# Exploring swaps in a minibinder against a HicB family antitoxin

The starting design is a 65-residue minibinder with three helices, set against a type II toxin-antitoxin system HicB family antitoxin from Planctomycetota.

Target sequence: MLAEAGRIASTYSYVVEPSEEAGGYFGRTLELPYVMGDGRTQEACIDSVREATICAIATMLERGESPPEGATSPRSEQVNIRLTAMERLRIDLEARRAGFRSVSDYIRTAALRGTD

Starting design: MSPEDEARLLYAAELGFIWQEEGELSEEEEAEFRRILREVFRKNPGARPLFYSWVFEFMREARAQ

Backbone model:
Amino acid sequence: MLAEAGRIASTYSYVVEPSEEAGGYFGRTLELPYVMGDGRTQEACIDSVREATICAIATMLERGESPPEGATSPRSEQVNIRLTAMERLRIDLEARRAGFRSVSDYIRTAALRGTD
Amino acid sequence: MSPEDEARLLYAAELGFIWQEEGELSEEEEAEFRRILREVFRKNPGARPLFYSWVFEFMREARAQ
């Protein structure tokens, strides 16, 4: 369970931001947003979040729950779509506003929002 | 763990479930969530597995409906 939780956690992504309340940096897990950590440095914060994530995944596995697929898991499938010029412009703007570097990443995230 | 801290942590677990399901919390909800976890886990270092179990119970209940 613990070793498998560590393997799964290694495919996860972490969000880290400066935080005066946390005394340095605050972090949470992209795939499990309620899982959090902190640290005085970015590196310590990531370590804290990773440990918390391993704990959450281990708890999930012990209960027979399926952890979500990690964001860094291989993406082997492709779907092609066509968009009007206005649709593309709107999606480009929303991706930029949301802080995504690529339209593809934004579309994938938005399309999967609310799926379990 | 005190009954007050238990009640606060249970509320945070419901927020965690909502965050997972809806992808976001309001700014006020997120601030309260962070505060509850920081305060409760500081006083109760072993509470993380219990907290995660409660989040998962909310998810299980939602799927049963």

The binder's first helix lies by a target loop running from Glu31 to Val35. Its second helix crosses strands carrying the target's Glu17, Phe26, Arg28 and Met36. Its third rests against both the loop and a target helix that includes Cys55, Thr59 and Arg63.

The structures and binding effects described here are computed predictions, presumably reasonable guesses, and none has been measured. Each design is compared with the parent sequence, meaning the best one found up to that point.

## Arginine 34 to leucine

The binder's Arg34, in the second helix, forms a salt bridge with the target's Glu17 and lies against Phe26 and Met36. Swapping it for leucine is predicted to weaken binding. Leucine keeps the nonpolar contacts but cannot pair with Glu17, which is the likely cost.

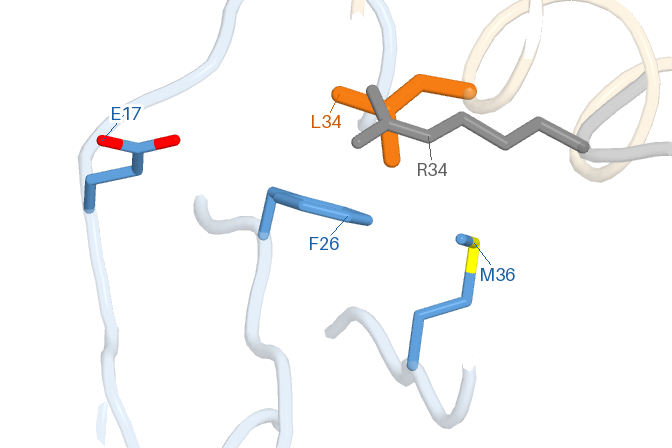
Arginine 34 to leucine near the target's Glu17, Phe26 and Met36, with the old side chain gray, the new one orange and target residues blue. Throughout, dashed lines are the polar contacts of just the one model drawn; the discussion ignores those that don't recur across predictions.

## Glutamate 21 to glutamine

In the first helix, the binder's Glu21 sits close to another negative charge, the target's Asp116. With glutamine here, predicted affinity is essentially unchanged. The neutral side chain only grazes the target's Gly114 and Asp116. Any repulsion it relieves seems to matter little, so the parent sequence keeps glutamate.

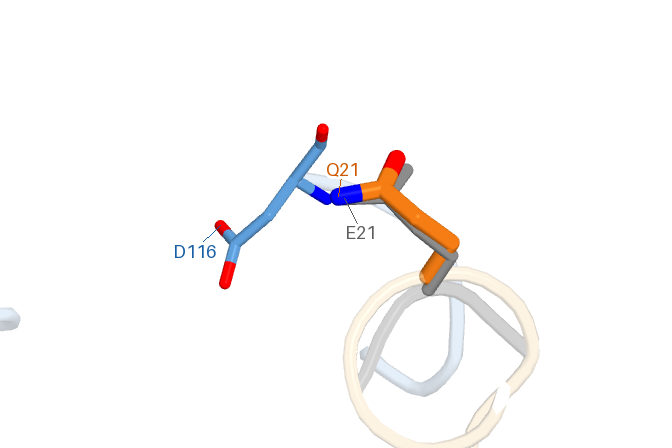
Glutamate 21 to glutamine beside the target's Asp116.

## Tyrosine 52 to valine

From the third helix, the binder's Tyr52 nestles among the target's Tyr34, Val35, Cys55, Ala56 and Thr59 and hydrogen-bonds to the backbone of Ala52. The valine design is a poorer predicted binder. Valine reaches only Ala56 and Thr59, and the hydrogen bond disappears, as does one between the binder's Gln20 and the target's Glu31. It is probably too short to span the space between loop and helix.

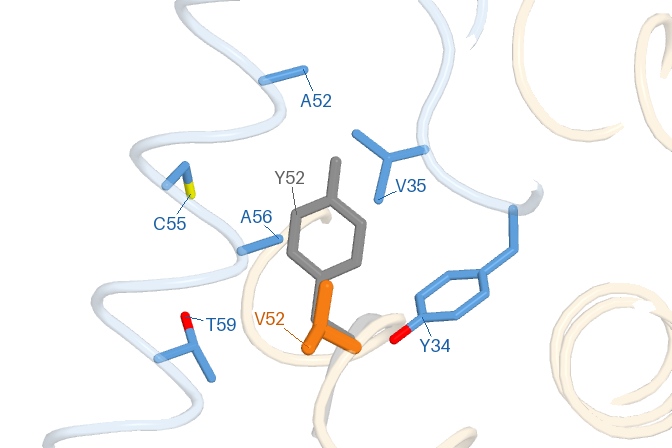
Tyrosine 52 to valine among the target's Tyr34, Val35, Ala52, Cys55, Ala56 and Thr59.

## Glycine 16 to tryptophan

The binder's Gly16, in the first helix, makes only glancing contact with the target's Tyr34. Predicted affinity falls sharply when it becomes tryptophan. No reliable bound arrangement emerges, so there are no new contacts to interpret. One possibility is that the large ring system has no room where the helix approaches the target.

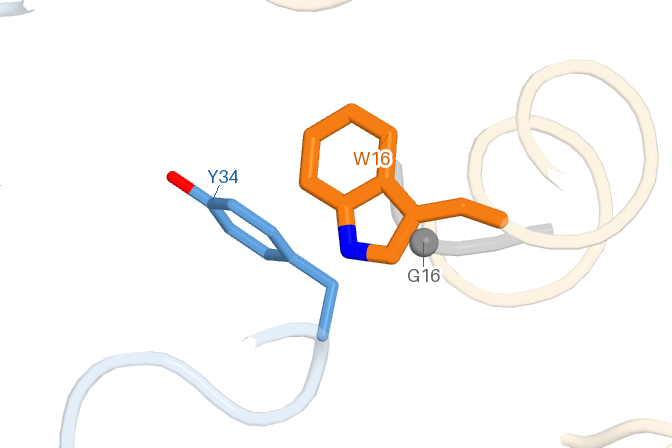
Glycine 16 to tryptophan next to the target's Tyr34.

## Tryptophan 19 to leucine

A turn farther along, the binder's Trp19 rests on the target's Arg28, Pro33 and Met36. The swap to leucine is predicted to strengthen binding, and this design becomes the parent sequence.

Leucine touches Pro33 and Tyr34 and leaves Arg28, which now forms a salt bridge with the binder's Glu30, though it also lies near the binder's positive Arg34. The smaller side chain may both fit the loop better and free Arg28 to pair with an acid.

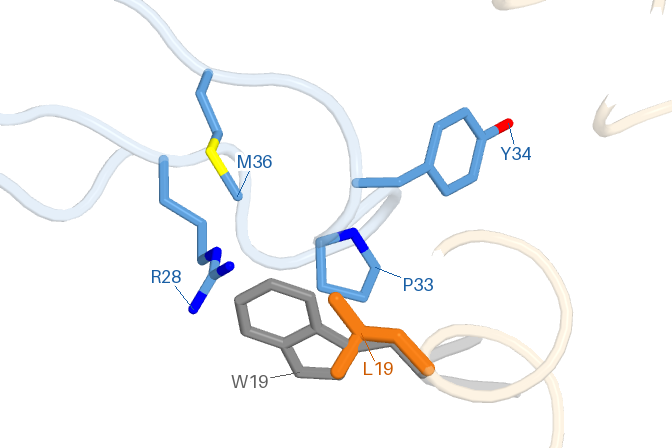
Tryptophan 19 to leucine with the target's Arg28, Pro33, Tyr34 and Met36.

## Glutamine 20 to isoleucine

The binder's Gln20 hydrogen-bonds to the backbone of the target's Glu31 and leans on Tyr34. With isoleucine, the design is predicted to bind about as well, and the swap is not kept. The Tyr34 contact survives, while the hydrogen bond goes and the binder's Phe51 and Val55 slip off Tyr34. The contacts do not explain why these losses cost so little.

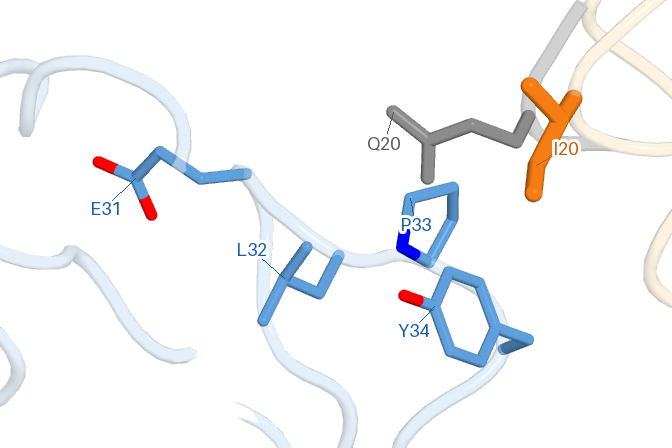
Glutamine 20 to isoleucine along the target's Glu31, Leu32, Pro33 and Tyr34.

## Glutamate 30 to valine

The binder's Glu30, in the second helix, supplies the salt bridge to the target's Arg28. Replacing it with valine lowers predicted affinity. Valine finds no lasting contact with the target, and the binder's Phe51 loses touch with Tyr34. Leaving Arg28 without its acidic partner is the likeliest cause.

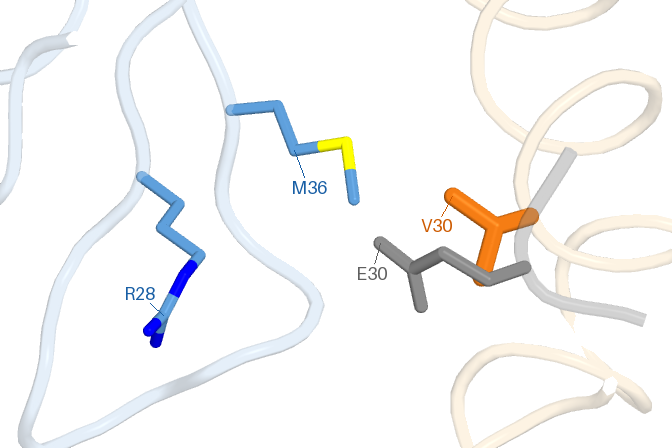
Glutamate 30 to valine near the target's Arg28 and Met36.

## Phenylalanine 51 to threonine

In the parent sequence, Phe51 of the third helix presses against the target's Tyr34. Threonine at this position gives a much poorer predicted binder, whose placement on the target is uncertain. A small polar residue may fail to replace the ring's contact with Tyr34, or may loosen the binder's own helical bundle.

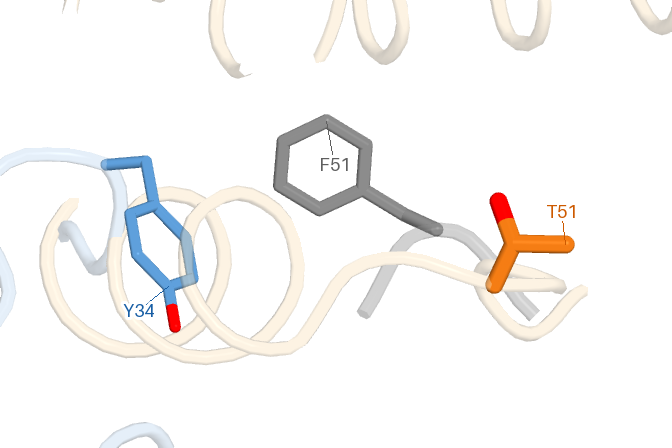
Phenylalanine 51 to threonine by the target's Tyr34, with the variant laid onto the parent's pose.

## Valine 55 to alanine

The binder's Val55, a turn along the same helix, also touches the target's Tyr34. Trimming it to alanine is predicted to weaken binding. Alanine makes no consistent contact with the target, suggesting that valine's extra carbons help enclose the tyrosine ring.

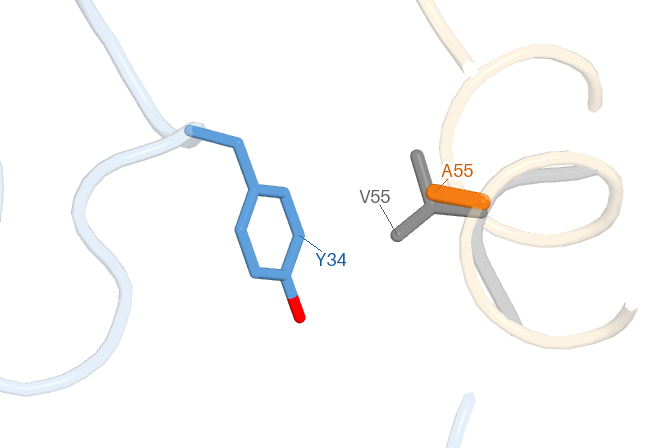
Valine 55 to alanine beside the target's Tyr34.

## Phenylalanine 56 to isoleucine

The binder's Phe56 lies across the target's Tyr34, Thr59, Met60 and Arg63. With isoleucine in its place, predicted affinity rises substantially. This design becomes the parent sequence, carrying both Leu19 and Ile56.

Isoleucine gives up Tyr34, keeps the other contacts and adds the target's Glu65. The binder's Arg60 gains a hydrogen bond to the backbone of the target's Arg63 and settles against Glu65, while the binder's Gln20 reaches Leu32. A more compact nonpolar side chain plausibly lets the surrounding residues seat more closely.

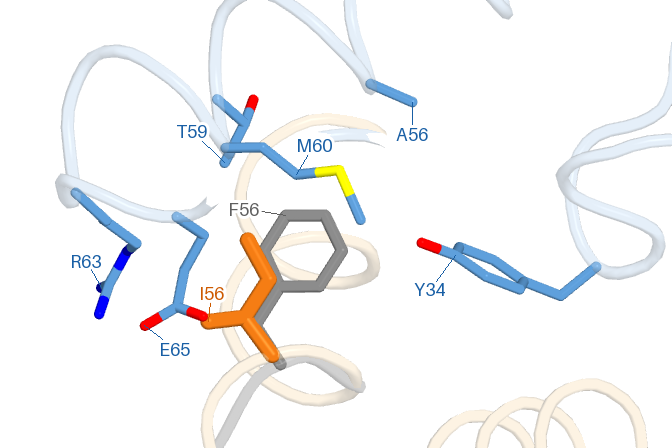
Phenylalanine 56 to isoleucine among the target's Tyr34, Ala56, Thr59, Met60, Arg63 and Glu65.

## Arginine 34 to leucine, with Leu19 and Ile56

In this parent sequence, Arg34 still pairs with the target's Glu17 and touches Phe26 and Met36, but it also sits near the positive Arg28. The leucine design is again predicted to bind worse. It retains Phe26 and Met36, so the salt bridge appears to be worth more than relief from the neighboring like charge.

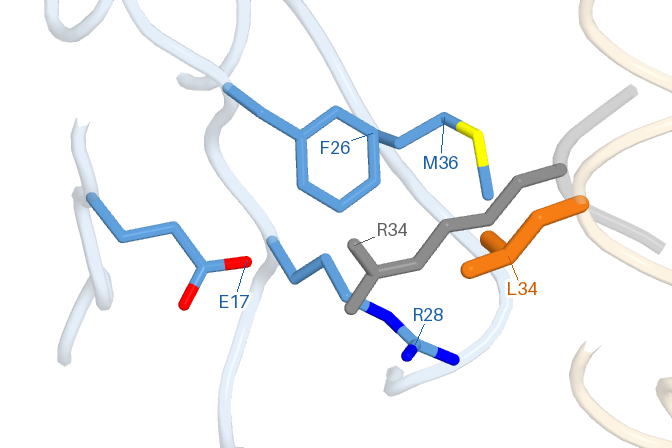
Arginine 34 to leucine with the target's Glu17, Phe26, Arg28 and Met36.

## Proline 3 to glutamate

The binder's Pro3, at the start of the first helix, has no persistent contact with the target. Glutamate leaves predicted binding about where it was. It also stays clear of the target, which probably explains the indifference, and proline remains.

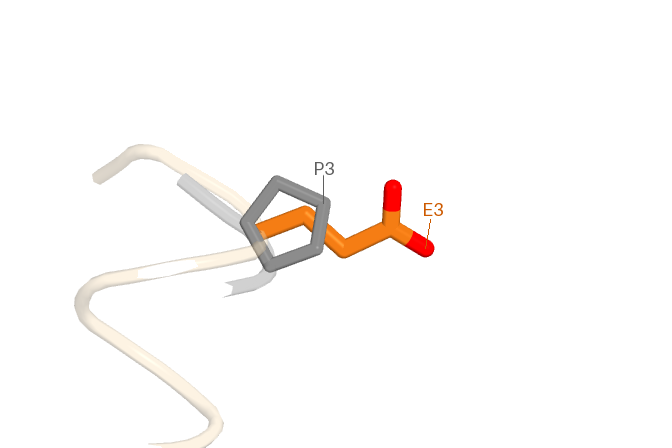
Proline 3 to glutamate, with no target residue close enough to draw.

## Phenylalanine 33 to leucine

From the second helix, the binder's Phe33 touches the target's Tyr34 and Met36. The leucine design is a comparable predicted binder and is not carried forward. Leucine holds only Met36, and a few other contacts fade, including the hydrogen bond from the binder's Tyr52. Keeping a nonpolar group on Met36 may be enough, although the contacts alone would suggest a cost.

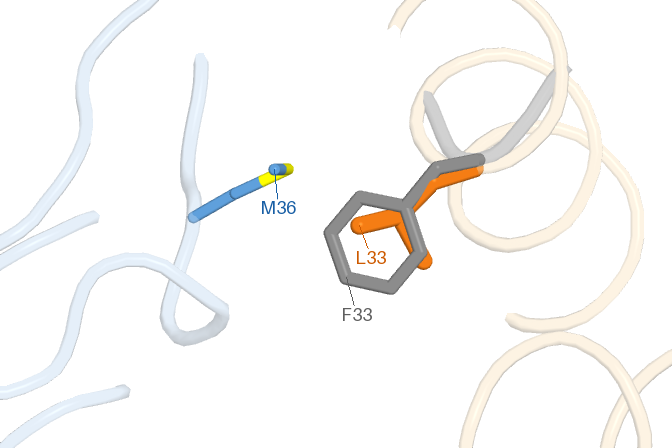
Phenylalanine 33 to leucine near the target's Met36, with the old binder laid onto the new pose.

## Leucine 19 to glutamate

The binder's Leu19 sits against the target's Pro33 and Tyr34. Swapping it for glutamate is predicted to weaken binding greatly. Glutamate keeps Pro33 and even forms a salt bridge with Arg28, but loses Tyr34, and the binder's Leu37 parts from Met36. The new charge pair apparently cannot repay the loss of a nonpolar fit against the loop.

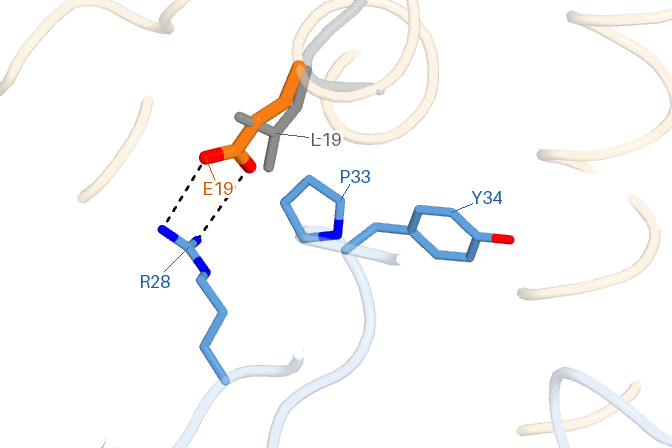
Leucine 19 to glutamate by the target's Arg28, Pro33 and Tyr34.

## Arginine 38 to leucine

The binder's Arg38, in the second helix, lies along the target's Glu21 and forms a salt bridge with it. Predicted affinity hardly moves with leucine, and the parent sequence stands. Leucine contacts the target's Glu21, Ala22, Phe26 and Asp38, so broader packing may roughly offset the lost charge pair.

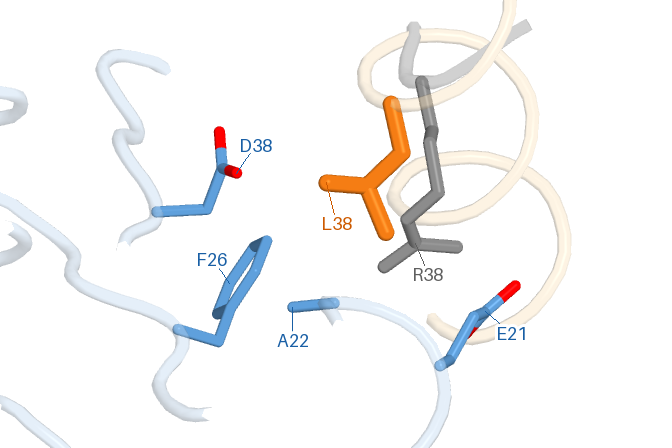
Arginine 38 to leucine among the target's Glu21, Ala22, Phe26 and Asp38.

## Glutamate 30 to valine, with Leu19 and Ile56

The binder's Glu30 remains paired with the target's Arg28 in this parent sequence. Here the valine design is predicted to bind far worse. Valine again has no stable partner, and the binder's Leu37 comes off Met36. A new salt bridge between the binder's Arg38 and the target's Asp38 evidently does not compensate. The contacts leave it unclear why the penalty is larger this time.

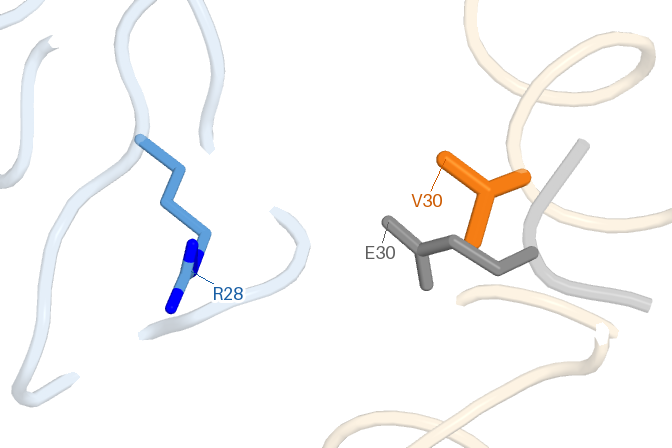
Glutamate 30 to valine opposite the target's Arg28.

## Leucine 19 to lysine

This swap places a positive charge where the binder's Leu19 meets the target's Pro33 and Tyr34. Predicted affinity drops steeply. Lysine keeps Pro33, loses Tyr34 and crowds the positive Arg28, whose salt bridge with the binder's Glu30 breaks. Repulsion probably contributes, but since glutamate also fares badly, the position seems to call for an uncharged, nonpolar side chain.

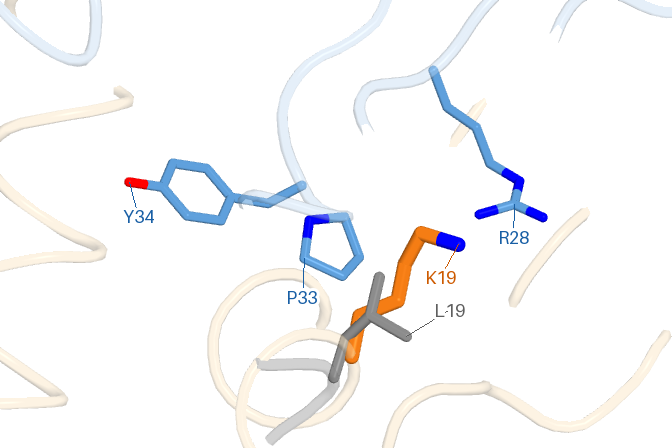
Leucine 19 to lysine by the target's Arg28, Pro33 and Tyr34.

## Tyrosine 52 to glutamate

The binder's Tyr52 bridges the target's Tyr34 and Val35 and the helix bearing Ala52, Cys55, Ala56 and Thr59. Glutamate makes this a far poorer predicted binder. It hydrogen-bonds to Tyr34 and still touches Ala56 and Thr59, but loses Val35, Cys55 and the bond to Ala52. The binder's Arg48 also loses its hydrogen bond to the Met36 backbone. Like valine, glutamate probably underfills this largely nonpolar pocket, and its charge may add a further penalty.

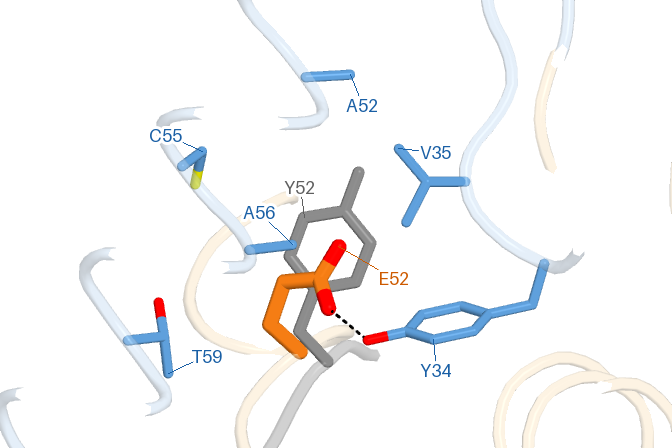
Tyrosine 52 to glutamate among the target's Tyr34, Val35, Ala52, Cys55, Ala56 and Thr59.

## Arginine 60 to histidine

In the third helix, the binder's Arg60 forms a salt bridge with the target's Glu65 and hydrogen-bonds to the backbone of the target's Arg63, despite the like charge nearby. Histidine is predicted to weaken binding. It touches that arginine and hydrogen-bonds to Glu65, but the salt bridge and backbone bond are gone. Being shorter and mostly neutral, it likely cannot do both jobs.

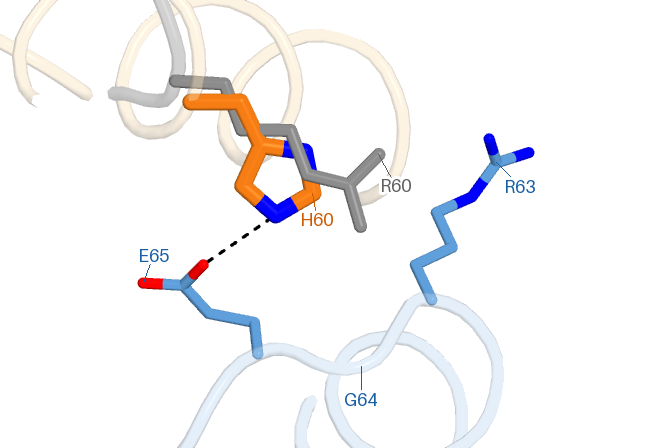
Arginine 60 to histidine near the target's Arg63, Gly64 and Glu65.

## The resulting design

The best design combines tryptophan 19 to leucine with phenylalanine 56 to isoleucine. It is predicted to bind far better than the starting design, with a confidently modelled interface.

Final design: MSPEDEARLLYAAELGFILQEEGELSEEEEAEFRRILREVFRKNPGARPLFYSWVIEFMREARAQ

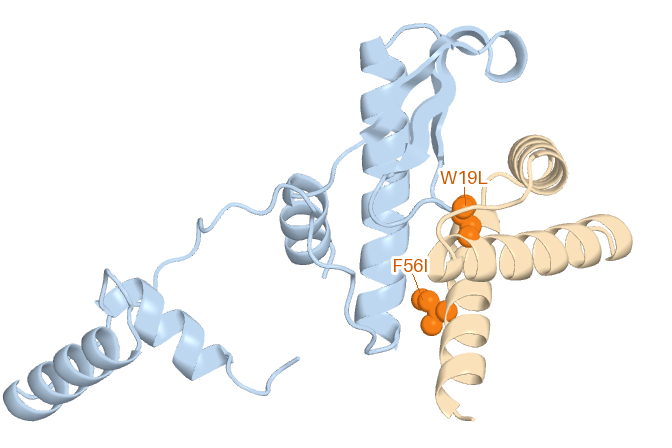
The whole final complex, with the target pale blue, the binder pale orange and the side chains that differ from the start as orange spheres.

## What this target wants from a binder

The predictions favor a nonpolar center built around the target's Tyr34 and the adjacent helix. On the binder, that means tyrosine at 52 to span loop and helix, phenylalanine at 51 and valine at 55 against Tyr34, and room left at glycine 16. At 19 and 56, leucine and isoleucine are preferred to the larger aromatic rings.

Around this center, the predictions favor specific charge pairs: the binder's Glu30 with the target's Arg28, its Arg34 with Glu17, and its Arg60 with Glu65. Binder positions 3, 20, 21, 33 and 38 look more forgiving, at least for the swaps tried.

The changes to avoid, by these predictions, are tryptophan at 16, either charge at 19, an acid at 52, smaller side chains at 51, 52 or 55, and loss of the charges at 30, 34 or 60.